Designing a minibinder against acyl-homoserine-lactone synthase

A lone tryptophan sits in a loop of the target site, among surfaces formed by helices, strands and other loops. The target is an acyl-homoserine-lactone synthase from Pseudomonadota, an enzyme that makes quorum-sensing signals. All structures and binding effects described here are computed, and none has been measured.

The target sequence is: MQIVSGSTAQLHPGLHASVGRYRHQVFVEKLGWDVPSQEDIEVDQFDRPDTVYVVGRDGQGHVCGCARLLPTTRPYLLGEVFPQLLNGLAPPVSPDVWELSRFAATDFNSRTTSALGKMSSKAAIELMRASIACASEQGAKQLIMVTNIGVERLLRRAGFECHRAGPPMVVDGHPIFAGWVLFA

The starting binder, 63 residues long, is: SKERRQTVKEIRKFFKEVDYEEPLKELEKYFGSDDKIDSLSDEEFEKIVNYFLKKMQRPLTII

The two are predicted to dock like this:
Amino acid sequence: MQIVSGSTAQLHPGLHASVGRYRHQVFVEKLGWDVPSQEDIEVDQFDRPDTVYVVGRDGQGHVCGCARLLPTTRPYLLGEVFPQLLNGLAPPVSPDVWELSRFAATDFNSRTTSALGKMSSKAAIELMRASIACASEQGAKQLIMVTNIGVERLLRRAGFECHRAGPPMVVDGHPIFAGWVLFA
Amino acid sequence: SKERRQTVKEIRKFFKEVDYEEPLKELEKYFGSDDKIDSLSDEEFEKIVNYFLKKMQRPLTII
Repeated sequence: MQIVSGSTAQLHPGLHASVGRYRHQVFVEKLGWDVPSQEDIEVDQFDRPDTVYVVGRDGQGHVCGCARLLPTTRPYLLGEVFPQLLNGLAPPVSPDVWELSRFAATDFNSRTTSALGKMSSKAAIELMRASIACASEQGAKQLIMVTNIGVERLLRRAGFECHRAGPPMVVDGHPIFAGWVLFA
Repeated sequence: SKERRQTVKEIRKFFKEVDYEEPLKELEKYFGSDDKIDSLSDEEFEKIVNYFLKKMQRPLTII
């Protein structure tokens, strides 16, 4: 996986559009999330000119992973859409805290031997490390995210320090919770 | 069929690996025996499998 990162303004427009199509494939087509999508491109109100992306590409240049990073000093997904996950706590607002969202490492273009498509714990961990490095370059000391028990288990087994910011809830059939990843 | 049973085994294995207890319990309601798996129409089977495939992708994704 070749990692490229930058804001909307810094990424090549073709790559930014490819991220939107990849997000549509993962979150709309495969997972069935009810999120804004225009034709085959998934884009919402948090995809701003200064939104930061971490993009994984295969040897042919196709998107095989993505992550979105948002400063908590501006509107972000957890604070605006899922504040109930904080169980009454105010959403954080700090230059030290960034939000991770739209994270996936599904490779639609690799050869697969199962109906499940190609998913890799190694690719997900690689993308997470790149996302943390990118957020750290922005001044972040931790990430907050709307996450799930599978990702939490994966990250803990990989040695990341993870904490829950609230109890799990089922939202539209998805058992999710607000969580932190801490890095010094 | 043999293909159906293998598909269910792969789904079950993944939910066990990520310790996703609630979908495992739900999976066994639909696919708890070979007779249940084999009695479904192709359309019914595919619909239920797609439901579980959506749950499986969520353990490695963040909305």

The starting design has no reliably modelled position on the target and serves as the first running best. What does R58Y, in the binder's fourth helix, do for it? Predicted affinity stays about the same. Trading a positive charge for an aromatic ring still leaves the binder's placement uncertain, and the change is not kept.

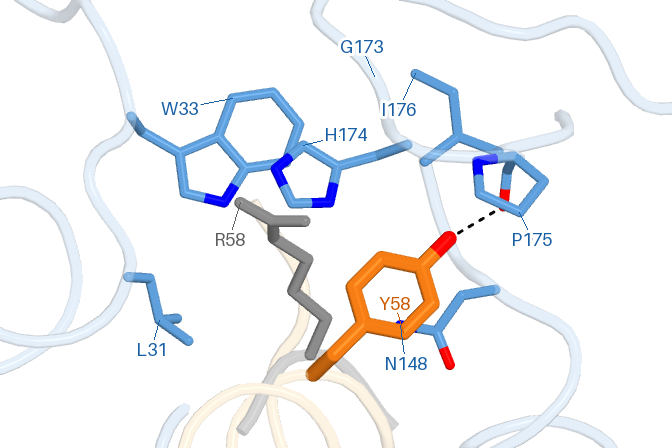
R58Y, with the old side chain in gray, the new one in orange and target residues including Leu31, Trp33 and His174 in blue. The close-ups each come from a single predicted structure, whose polar contacts are dashed; only those that persist from model to model count as bonds in the text.

What about T61M, in the binder's C-terminal loop? It is predicted to leave binding much as it was. Methionine is longer and less polar than threonine, but neither version has dependable contacts to compare, and the starting design stays.

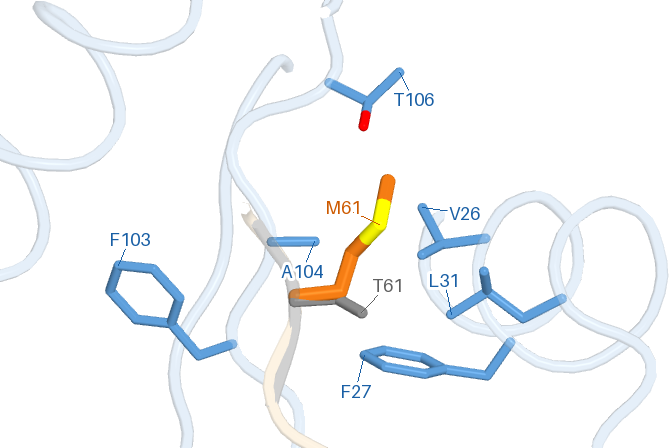
T61M beside target Phe27, Leu31, Phe103 and Ala104.

How does L53Y, in the fourth helix, fare? This variant is expected to be neither a stronger nor a weaker binder. With a phenol ring in place of leucine the complex remains ill defined, so the change is dropped.

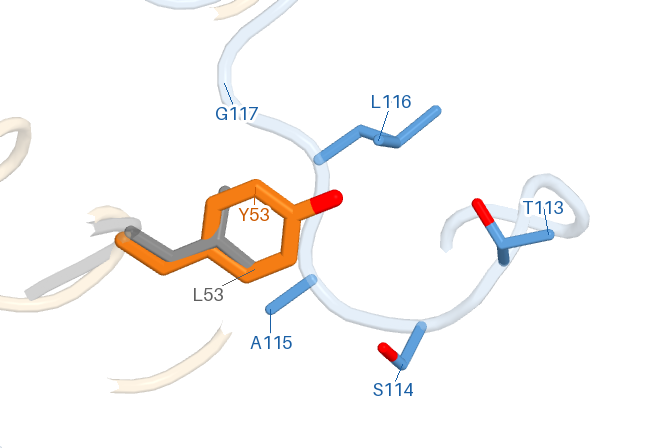
L53Y near target Ser114, Ala115 and Leu116, with the old binder overlaid on the new pose.

What follows from D19G/Q57L/I63P, which alters an internal loop, the fourth helix and the last residue? Predicted affinity hardly moves. Glycine loosens a backbone, proline restricts it and leucine adds nonpolar surface, yet together they yield no trustworthy arrangement. None is retained.

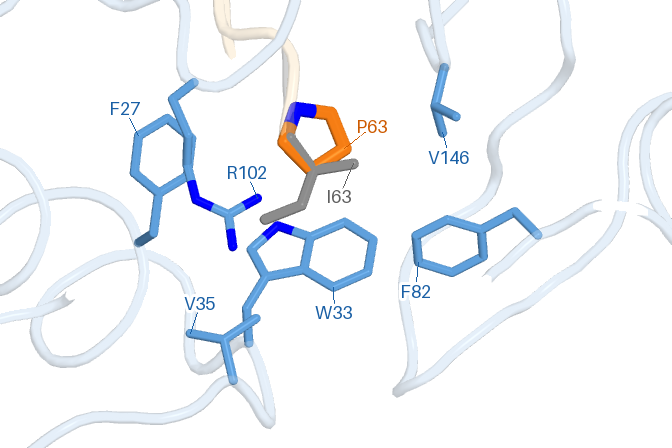
I63P with target Phe27, Trp33, Arg102 and Val146.

Does I62V, in the C-terminal loop, make a difference? No real shift in binding is predicted. The side chain loses a carbon while the docking remains unresolved, so the binder keeps Ile62.

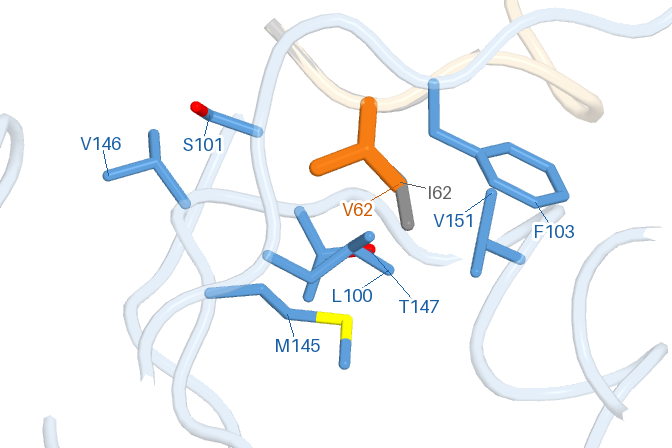
I62V among target Leu100, Phe103, Met145 and Val151.

What happens with E10D/R58H/I62M, spread over the first helix, fourth helix and C-terminal loop? Expected binding is about level with the running best. The model still cannot place the binder with confidence, which says little about what these positions prefer. The starting design stands.

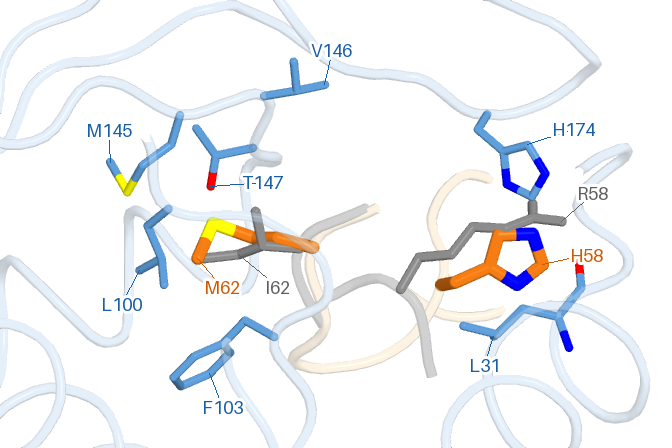
I62M and R58H with target Leu31, Leu100, Phe103 and His174.

What does Q57M/R58Y/P59T do to this stretch of the fourth helix? It is predicted to strengthen binding greatly, and the variant becomes the running best. The binder now has a well-defined position. Its Met57 lies against target Val26, Lys30, Leu31, Thr106, Phe108 and Met119, a largely nonpolar patch suited to a flexible, oily side chain. Its Tyr58 meets target Leu31 and His174, hydrogen bonding to that histidine and, through the backbone, to target Asn148. Binder Thr59 rests on target Gly150.

Removing proline may free the backbone to adopt this arrangement. R58Y alone made no difference, so at least one of the other changes seems necessary, but the credit cannot be divided further.

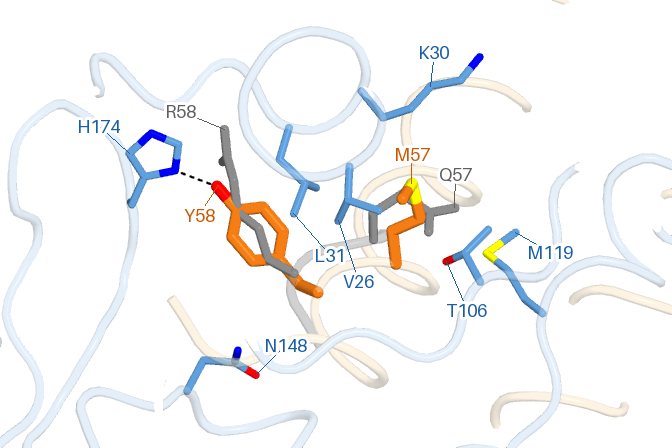
Q57M and R58Y with target Val26, Leu31, Met119, Asn148 and His174.

How do the same positions respond to M57T/Y58L/T59L? Predicted affinity is lower, and the running best stays. The short Thr57 reaches only Lys30 and Leu31 of the target patch. Binder Leu58 picks up target Trp33 but cannot hydrogen bond to His174, while binder Leu59 adds a backbone hydrogen bond with target Val151. Farther away, binder Val18 and Tyr20 lose contacts. Poorer filling of the patch and the missing hydroxyl are plausible causes, though neither is isolated.

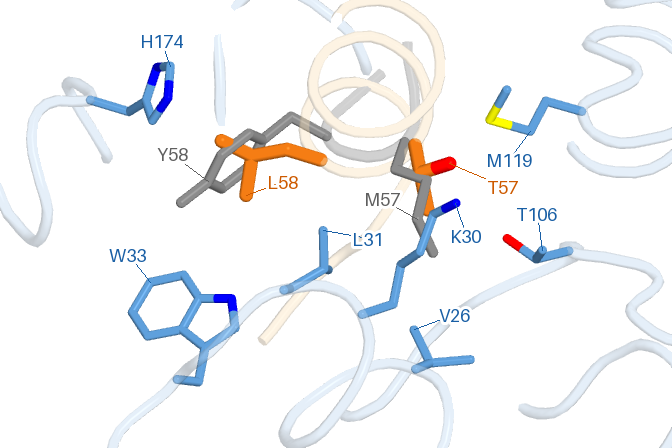
M57T and Y58L beside target Lys30, Leu31, Trp33 and His174.

What is the effect of Y20D, in the loop after the binder's first helix? The variant is expected to be a weaker binder and is set aside. Tyr20 lies across target Ile149, Gly150 and Arg153, whereas aspartate finds no lasting partner. Binder Val18 also leaves target Leu154, and the contacts of binder Tyr58 rearrange. The broad ring probably covers this target helix in a way that a small carboxylate cannot.

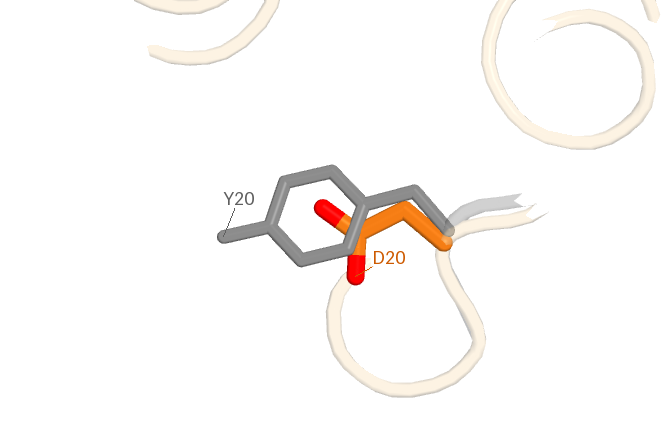
Y20D with the old binder overlaid on the new pose and no target residue near enough to draw.

Where does M57L/Y58R/I63P lead? It is predicted to weaken binding, so it is not adopted. Binder Leu57 misses target Val26, Thr106 and Phe108, although binder Arg58 preserves the contacts that tyrosine makes. At the chain end, Pro63 gives up the packing of Ile63 against target Phe27 and Arg102, along with some hydrogen bonding to that arginine. The contacts suggest positions 57 and 63 as the cause, without separating them.

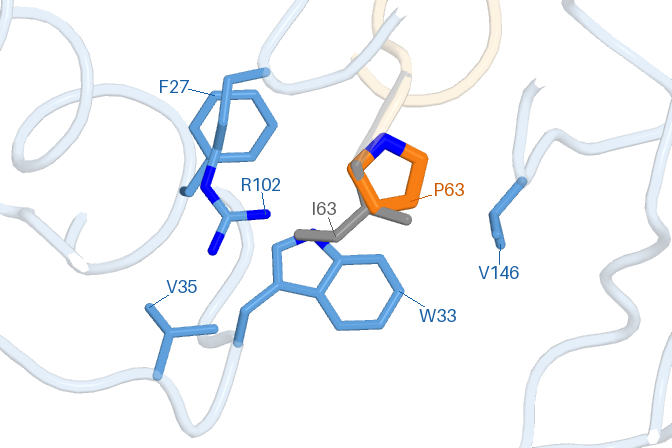
I63P near target Phe27, Trp33, Val35, Arg102 and Val146.

What comes of D19P, in the loop beside binder Tyr20? Predicted affinity is essentially unchanged. Asp19 forms a salt bridge and a backbone hydrogen bond with target Arg153, while proline leans on target Arg157 instead. Either the exchange is even or the salt bridge contributes little. The running best keeps Asp19.

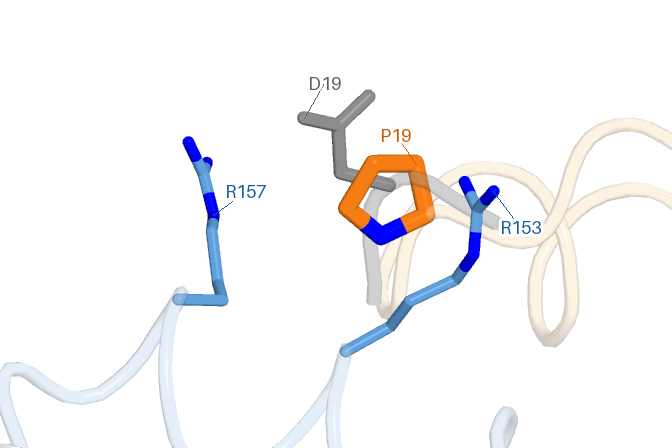
D19P with target Arg153 and Arg157.

What does T61S do by removing a methyl group from the C-terminal loop? Predicted affinity is higher, and this variant becomes the running best. Serine keeps the backbone hydrogen bond to target Asn148 but loses threonine's contact with target Leu31 and Ala104. Elsewhere, binder Leu60 gains a backbone hydrogen bond with target Ala105, binder Glu10 reaches target Ser114, and binder Met57 slips away from target Val26. A small, unbranched residue may let the neighbouring backbone settle more closely against the target.

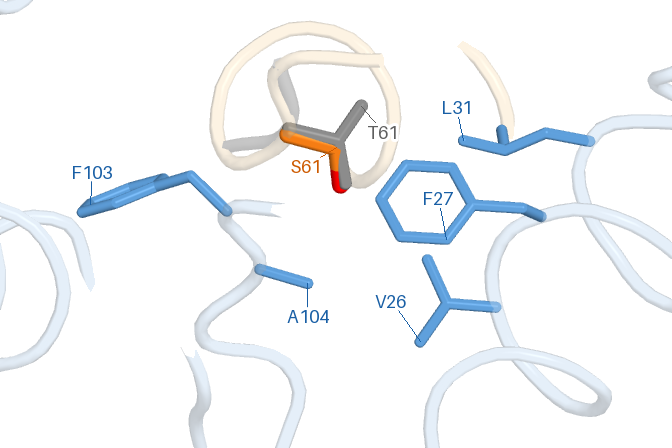
T61S beside target Phe27, Leu31, Phe103 and Ala104.

How does K13R/F14I/L53V, across the first and fourth helices, turn out? A much weaker binder is expected, and the changes are discarded. In the running best, Lys13 and Phe14 press against target Leu116, and Leu53 against target Met119. Now binder Arg13 has no persistent contact, and the smaller Ile14 and Val53 only graze those target residues. Binder Met57 and Tyr58 also lose target Leu31. Although binder Ile11 comes to meet Leu116, the loss of nonpolar bulk probably leaves this surface poorly covered. No single change can be blamed.

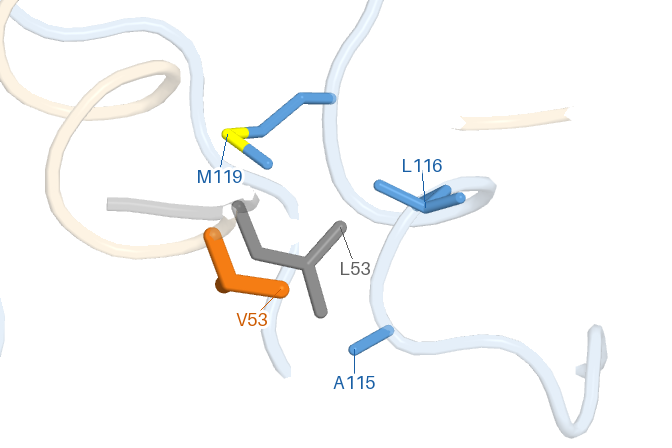
L53V with target Ala115, Leu116 and Met119.

What does Y20D do now that the binder carries Ser61? It is predicted to weaken binding sharply, so Tyr20 stays. This time Asp20 forms a salt bridge with target Arg153, but contact with target Ile149 and Gly150 disappears, and binder Phe14 parts from target Leu116. With or without a charge pair, aspartate appears unable to replace the ring's coverage.

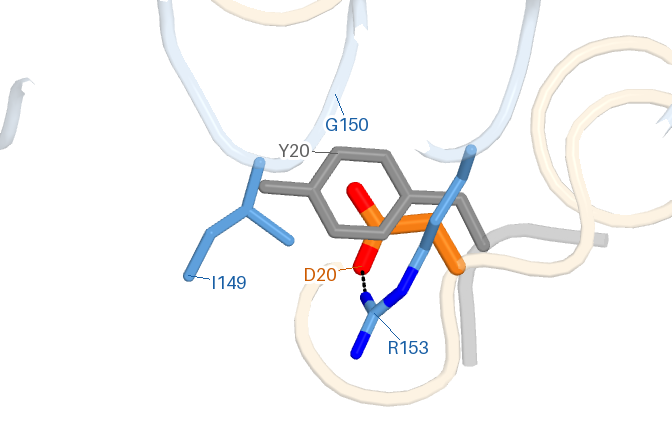
Y20D beside target Ile149, Gly150 and Arg153.

What results from E17Q/S61E/I63Q, in the first helix and C-terminal loop? Predicted affinity is far lower, and the running best is unchanged. The binder can no longer be placed reliably. Beforehand, its Glu17 and Ser61 make backbone hydrogen bonds to target Arg157 and Asn148 respectively, and its Ile63 nestles among target Phe27, Trp33, Arg102 and Val146. A larger, charged residue at 61 and a polar one at 63 plausibly unseat the tail, but there are no new contacts to confirm this or to exclude a role for E17Q.

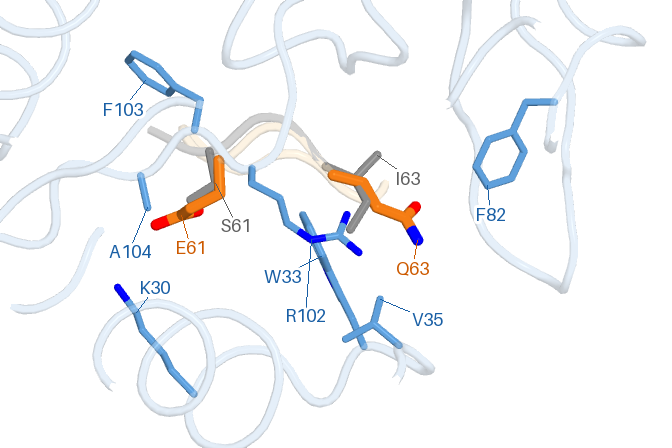
I63Q and S61E with target Lys30, Trp33, Arg102 and Ala104.

The best design overall carries Q57M/R58Y/P59T/T61S. It has a confidently modelled interface and is expected to be a far stronger binder than the start.

Its sequence is: SKERRQTVKEIRKFFKEVDYEEPLKELEKYFGSDDKIDSLSDEEFEKIVNYFLKKMMYTLSII

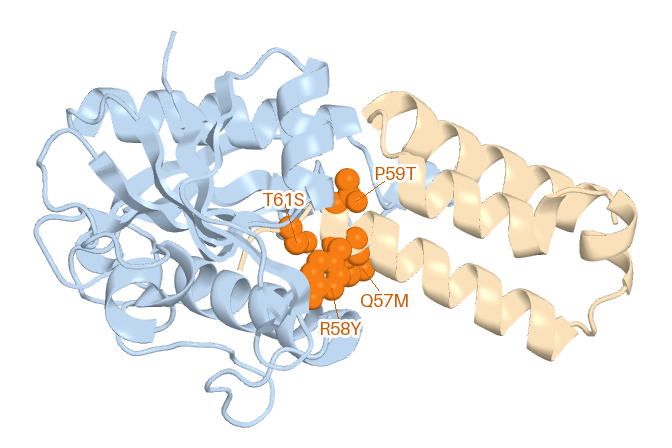
The whole final complex, with the target in pale blue, the binder in pale orange and side chains that differ from the start as orange spheres.

The predictions favor a binder whose fourth helix and tail carry much of the interface. They prefer a long, flexible nonpolar residue at 57 against target Leu31 and Met119, together with a residue at 58 that can hydrogen bond to target His174, and threonine rather than proline at 59. A small serine at 61 goes with backbone pairing between binder Leu60 and target Ala105. Binder Ile62 and Ile63 hydrogen bond through their backbones to the target strand at Arg102, while their hydrophobic side chains meet target Leu100, Phe103 and Met145, and Phe27, Trp33 and Val146, respectively.

Away from the tail, the predictions favor an aromatic ring at binder position 20 over target Ile149 and Gly150, and nonpolar bulk at 14 and 53 against target Leu116 and Met119. They argue against aspartate at 20 even when it can form a salt bridge. On the less direct evidence of combined changes, they also discourage shrinking 14, 53 or 57, putting a large charged residue at 61, and replacing Ile63 with proline or a polar side chain.